The target is bacterial translation initiation factor IF-3.

Target sequence: MEKRYRVNWQIRAKDVRVIDPDGKQIGIMPLREALRKAEEYGLDLVEVAPNADPPVCRIMDYGKFKYIQSKKAQEAKRKQHAATQIKEIKLRPSTDEHDLQIKLRKIKEFLGDGHKTKVRIIFRGRELAHKEVGEGLMQRILQEVSGIGKPDYQPKFEGRQIVVMLSPLSSKG

Starting nanobody, numbered sequentially along the chain: QVQLVESGGALVQPGGSLRLSCAASGFIISYFENRWYRQAPGKEREWVAGMKLFSSSASYEDSVKGRFTISRDDARNTVYLQMNSLKPEDTAVYYCNVPLLSNYWGQGTQVTVSS

Predicted starting complex, target first:
């Protein structure tokens, strides 16, 4: 969720506690005086703690602040994505034993490597009349991998498929 | 394949206690929400208690709160309902429910509370 700050004329408090650009508290003053001080620095007045009494405002370059926060958020998201890439395995309700063993080995490999693994059982045509076959297959998969991973949520039916996200067990127990 | 079997229902006096069991087979019960319902004669089936997956967190219908406790034994693949301070109005058939893709119910177990 993106955090929104009230800046300059958007601030509605009558009195505010002002912090200068160096982090030093200047004091409590009327909003008009706080705005004037920010203008003297050539900067913005930013309401950083709206729930304080009086609200706390900081004099800063808001455009620069937003840019830095956005870059930090992007970097954190990029690092998280690279470390936790999600793998996906698709099956049919009619998957035979040989193919199932291949899929199970892959699921176990992905979980053992630390990846979240999405498992999808996709129904087509007449298979939709026999949802219990796909449900049984999902339950078997969950039982077979229970020593190395577990579901993030209860498996659910979405349109024409059963889907679950599996997470690696963080420890042996 | 998937099966729920309730047990432990009995005739008891007011103020008594019972422990109901719901044994699951064909799936791992802790991977799903577990619920208890009851149905008194001439009434609609009503929710009594629930337990979220992976959690010891439980919720209860107001009239049983403080008297009933839902719990789970993962090693036995079984959910329990401990019922204390039983009242005549608790008389009902009690059902275990797991909302799988094919919403599963047990056969029910009769609890009768009378002097």

All structures and binding outcomes here are computational predictions, and none has been measured.

## Variant 1

What does L100F+S102D do to the starting binder?

Predicted binding is sharply reduced, and no reliable pose emerges. In the parent, both CDR3 residues meet the target's helical E135: L100 rests against it, and S102 hydrogen-bonds to it through backbone and side chain. Aspartate would replace a hydroxyl donor with a repelling charge, though the bulkier F100 may also contribute.

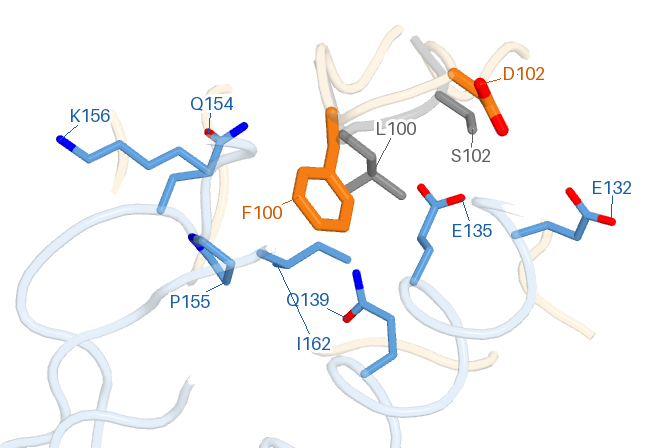
L100F+S102D near target E135, Q139 and Q154, with old side chains gray, new ones orange and target residues blue. Dashes in these pictures mark polar contacts in a single prediction; the text goes by what most predictions agree on, which may be fewer bonds.

## Variant 2

How does F32Y+N34P+L101P compare with the starting binder?

It ranks higher and becomes the parent. In CDR1, Y32 keeps phenylalanine's packing against target Q139, Q154 and P155, and adds a hydrogen bond to Q139. P101 gives up a backbone hydrogen bond to target E135 but still sits against E135, K156, F157 and I162. Position 34 has no lasting contact before or after. The new bond and a stiffer CDR3 may outweigh the losses, which include packing on target K150 and binder P99's backbone bond to Q154.

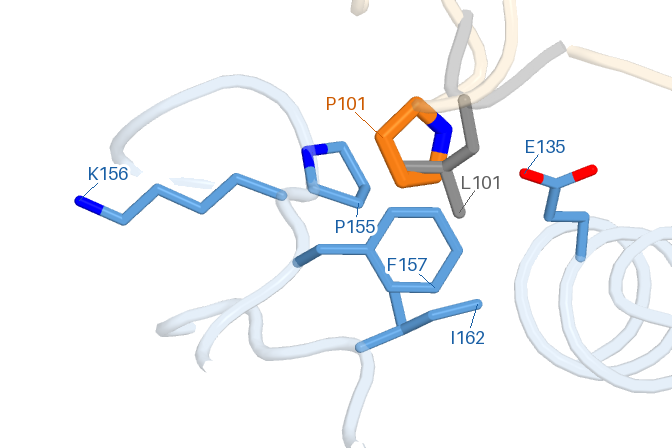
L101P beside target E135, K156, F157 and I162.

## Variant 3

What follows from G26L+F27L+L100T?

The swaps are predicted to weaken binding greatly. Binder F27 and L100 both lie against Q139 on the target helix, whereas the smaller L27 and T100 only graze the target. L26 stays as peripheral as glycine. Reduced coverage of Q139 is a plausible cause.

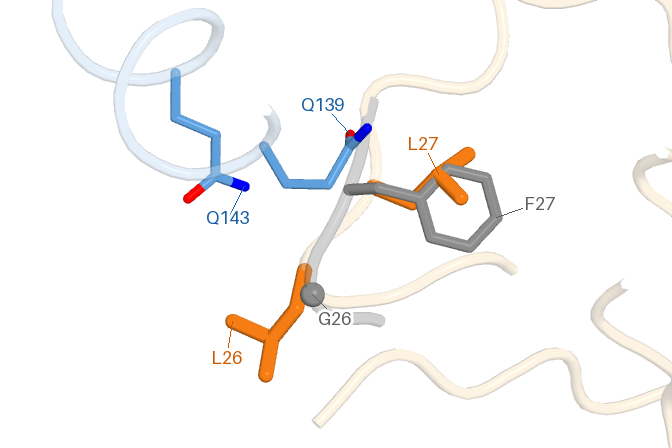
F27L and G26L near target Q139 and Q143.

## Variant 4

How does the binder fare with E33F+L53A+P99V+L100I?

It ranks far lower. Binder E33's backbone hydrogen bond to target Q154 disappears with phenylalanine, and A53 in CDR2 loses leucine's packing on target Y153 and Q154. I100 still meets Q139, and position 99 remains marginal. The damage probably centers on the target loop holding Q154.

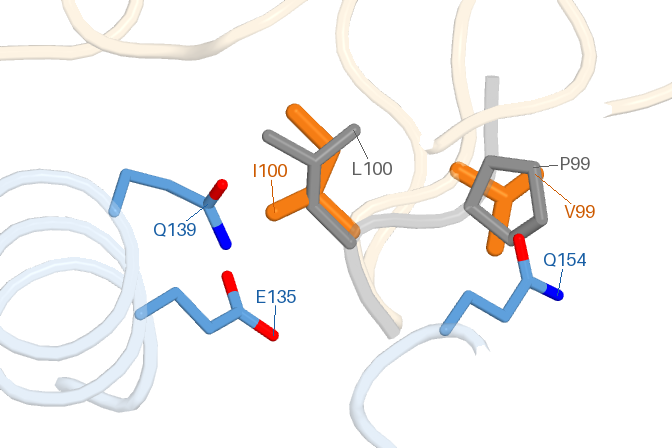
L100I and P99V near target E135, Q139 and Q154.

## Variant 5

What is the effect of I28K+F54G+P101L?

By the model, this variant is much less likely to bind, and its placement is uncertain. The parent sets I28 against target Q143, F54 against P151, and P101 against the patch around F157. Leucine already occupied that patch in the starting binder, so the missing ring at 54 and new charge at 28 are likelier causes.

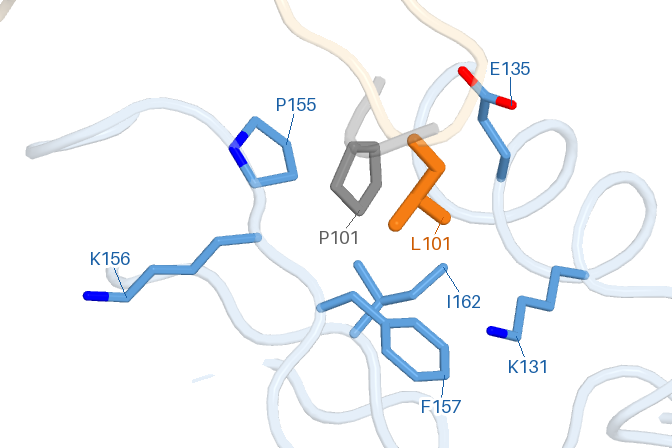
P101L beside target E135, K156, F157 and I162.

## Variant 6

Where does I28M+Y32Q+L53M+L100G rank?

It falls far below the parent, without a dependable pose. All four original residues lie against the target: I28 at Q143, L53 at Y153 and Q154, and Y32 and L100 at Q139. Glutamine can hydrogen-bond but lacks tyrosine's broad face, and glycine offers no side chain. Either could matter, but no swap is isolated.

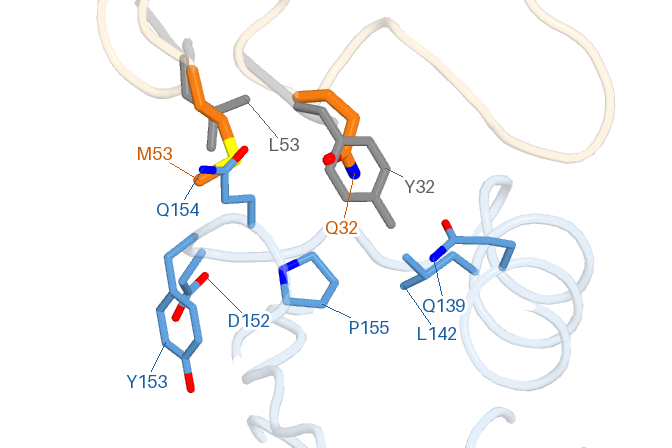
Y32Q and L53M, laid onto the parent's pose, near target Q139, Y153, Q154 and P155.

## Variant 7

What happens with Y32S+F54M+L100D?

Predicted binding drops steeply. S32 only brushes target Q154, giving up tyrosine's packing and its hydrogen bond to Q139. M54 shifts from target P151 to K150. D100 leaves Q139 for a hydrogen bond to Q154 and a salt bridge with K156, while binder P101 loses I162 and S102 loses its backbone bond to E135. The new polar contacts apparently cannot repay the lost rings and disturbed CDR3.

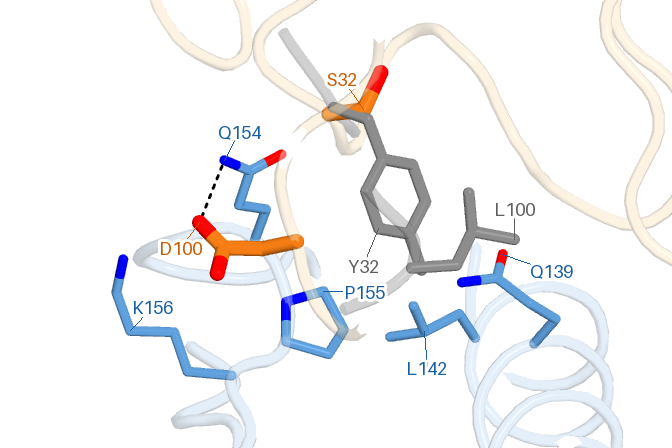
Y32S and L100D near target Q139, Q154, P155 and K156.

## Variant 8

How does F27M+Y32V+E33S affect the complex?

The swaps are predicted to diminish binding greatly, and the nanobody docks differently. Binder F27 and Y32 no longer cover target Q139, and E33's backbone bond to Q154 is gone. All three replacements merely skim the target helix, suggesting that this stretch of CDR1 helps set the orientation.

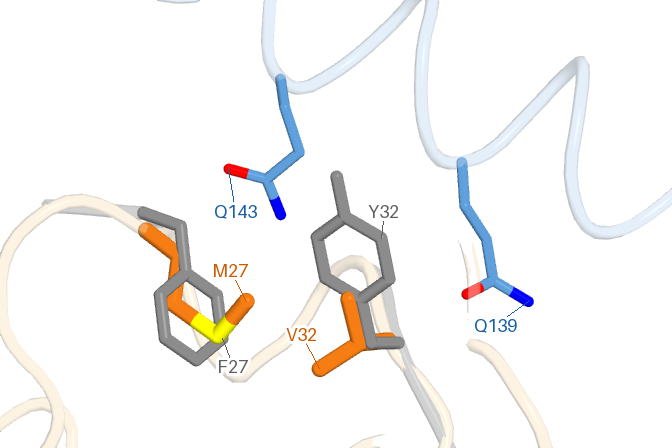
Y32V and F27M near target Q139 and Q143, with the parent laid onto the new pose.

## Variant 9

What comes of G26T+F27Y+I28K+Y31S?

This variant ranks much lower and finds no convincing pose. In the parent, F27 and I28 rest on target Q139 and Q143, G26 lies at the edge, and Y31 spans L142 and P151. Serine is probably too small and polar for that nonpolar pair, although any of the swaps could contribute.

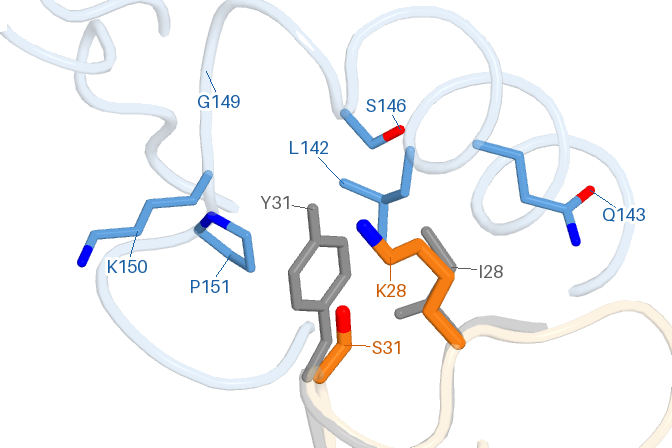
Y31S and I28K, laid onto the parent's pose, near target L142, Q143 and P151.

## Variant 10

What does the model make of S30G+L53R+F54Y+P99K?

Predicted binding is improved, and these swaps are carried forward. R53 retains leucine's packing on target Y153 and Q154 and adds hydrogen bonds to the backbone of P151 and D152. Y54 trades packing on P151 for a hydrogen bond to its backbone. Position 30 stays off the interface, and 99 still only grazes Q154. Donors reaching the target's exposed backbone offer the simplest explanation.

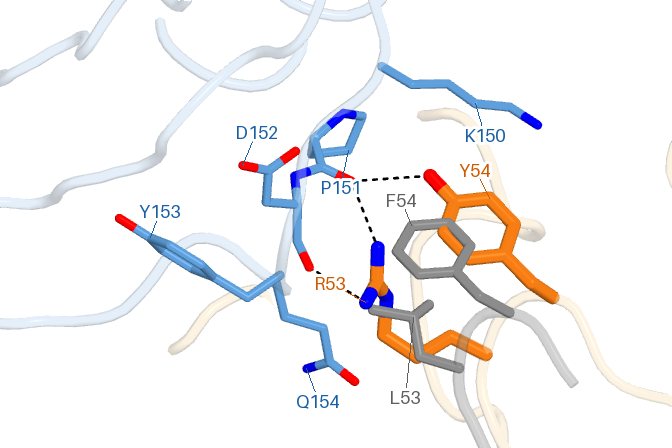
L53R and F54Y beside target P151, D152, Y153 and Q154.

## Variant 11

How does G26Y+I28N+L100Y+P101M compare with the new parent?

The model finds it far less likely to bind and cannot place it reliably. Binder G26 and L100 make only glancing contact in the parent, so tyrosines there might crowd the interface. The other swaps remove I28's nonpolar surface from target Q143 and P101's rigid ring from the F157 patch.

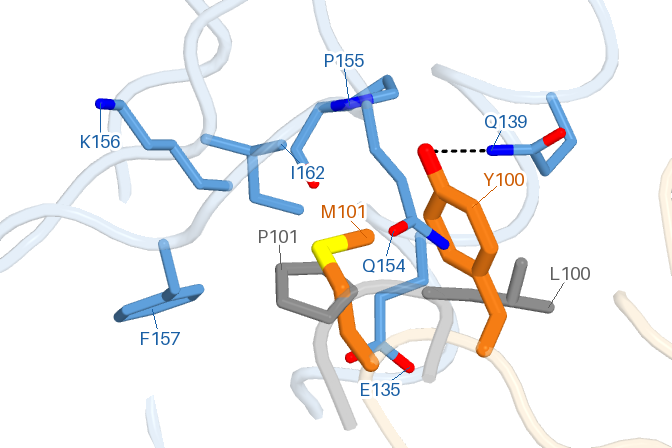
P101M and L100Y near target E135, Q139, F157 and I162.

## Variant 12

What results from G26A+Y31P+Y32T+Y104F?

Predicted binding is heavily reduced, with no trustworthy pose. Beyond the peripheral swap at 26, the binder loses the rings that cover target L142 and P151 (Y31) and Q139, Q154 and P155 (Y32). F104 keeps a ring but lacks the hydroxyl for Y104's hydrogen bond to target E135. These losses probably compound.

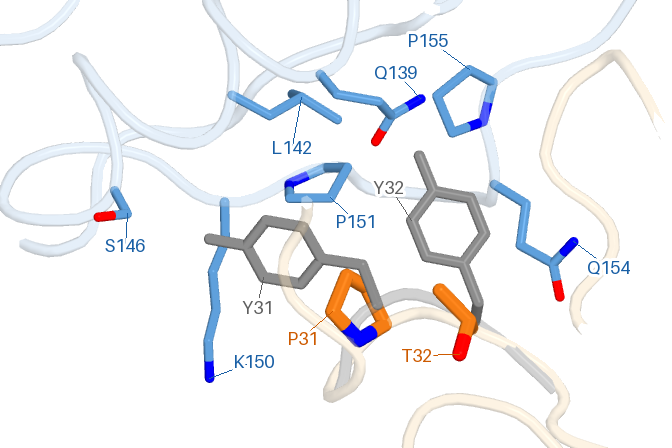
Y31P and Y32T, laid onto the parent's pose, near target Q139, L142, P151 and Q154.

## Variant 13

Where does E33D+R53M leave the binder?

The pair is predicted to strengthen binding, making this the parent. The shorter D33 replaces a backbone hydrogen bond to target Q154 with a side-chain bond and packing. M53 gives up arginine's bonds to the target backbone but still lies against Y153 and Q154, and binder Y54 regains packing on P151. Arginine's bonds thus look dispensable, and a closer fit around Q154 may explain the gain.

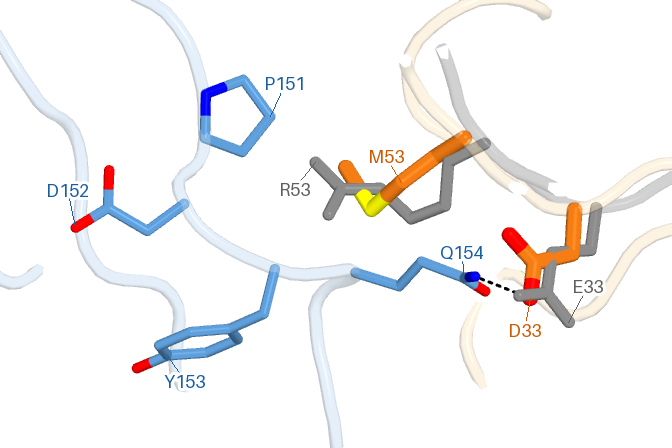
R53M and E33D beside target P151, D152, Y153 and Q154.

## Variant 14

What is the outcome of Y31V+Y54S+P101M?

It ranks far below the parent. V31 keeps target P151 but loses L142 and K150. S54 only brushes D152, abandoning tyrosine's packing on K150 and P151 and its bond to the P151 backbone. M101 reaches target K131 and gains a backbone bond to E135, but leaves P155 and K156. Binder D33 also reverts to a backbone bond with Q154. Removing both tyrosines around P151 is a likely cost.

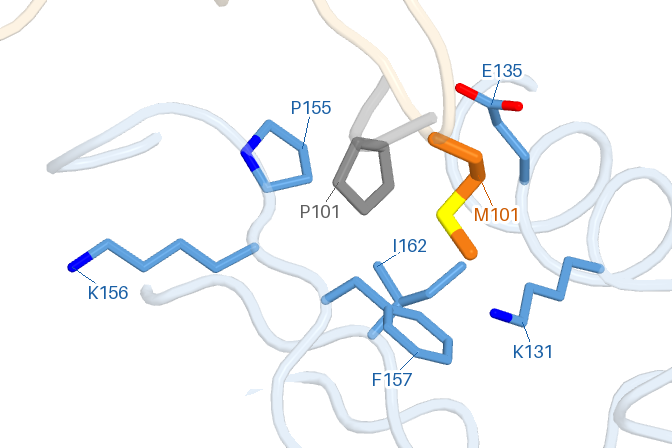
P101M near target K131, E135, F157 and I162.

## Variant 15

How does G26D+F27R+Y54W fare?

The swaps are predicted to weaken binding substantially. D26 remains marginal, and R27 exchanges packing on target Q139 for a backbone bond to Q143. W54 moves onto target D152 and Y153, losing K150, P151 and the hydrogen bond, while binder Y31 slides toward Q143 and S146. With both rings displaced from P151, being aromatic at 54 does not seem sufficient.

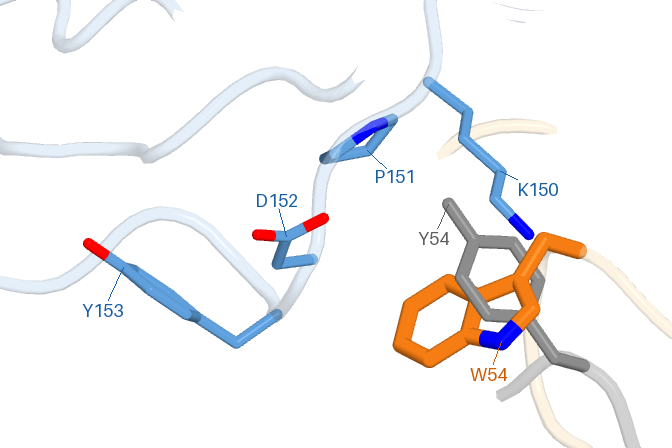
Y54W near target K150, P151, D152 and Y153.

## What the predictions favor

The best design is variant 13, which ranks far above the start and has a confidently predicted interface. It carries S30G+F32Y+E33D+N34P+L53M+F54Y+P99K+L101P.

Final sequence: QVQLVESGGALVQPGGSLRLSCAASGFIIGYYDPRWYRQAPGKEREWVAGMKMYSSSASYEDSVKGRFTISRDDARNTVYLQMNSLKPEDTAVYYCNVKLPSNYWGQGTQVTVSS

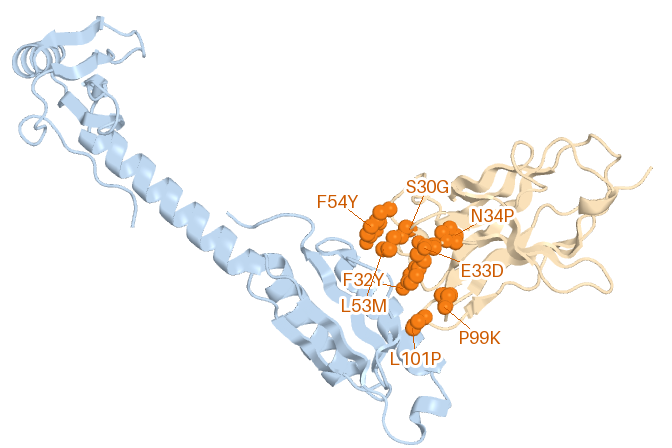
The final complex, with the target pale blue, the binder pale orange and side chains that differ from the start as orange spheres.

Because swaps always come in groups, each preference is an inference. Along the target helix, the predictions favor binder F27 against Q139, I28 against Q143, and a tyrosine at 32 that both packs and hydrogen-bonds to Q139. Target E135 suits the hydroxyl donors S102 and Y104, while the neighboring F157 and I162 suit a compact nonpolar residue such as P101.

Around target K150 and P151, the model favors tyrosines at binder positions 31 and 54, the latter also bonding to the target backbone. Target Y153 and Q154 suit a long side chain at 53, such as methionine, with a short hydrogen-bond acceptor, D33, beside Q154.

The predictions argue against shrinking the interface aromatics, enlarging 54 to tryptophan or placing an acid next to target E135. Every variant that replaces binder G26, F27, I28 or L100 also ranks far lower, though never with that swap alone. New polar contacts appear most useful when the surrounding packing is preserved.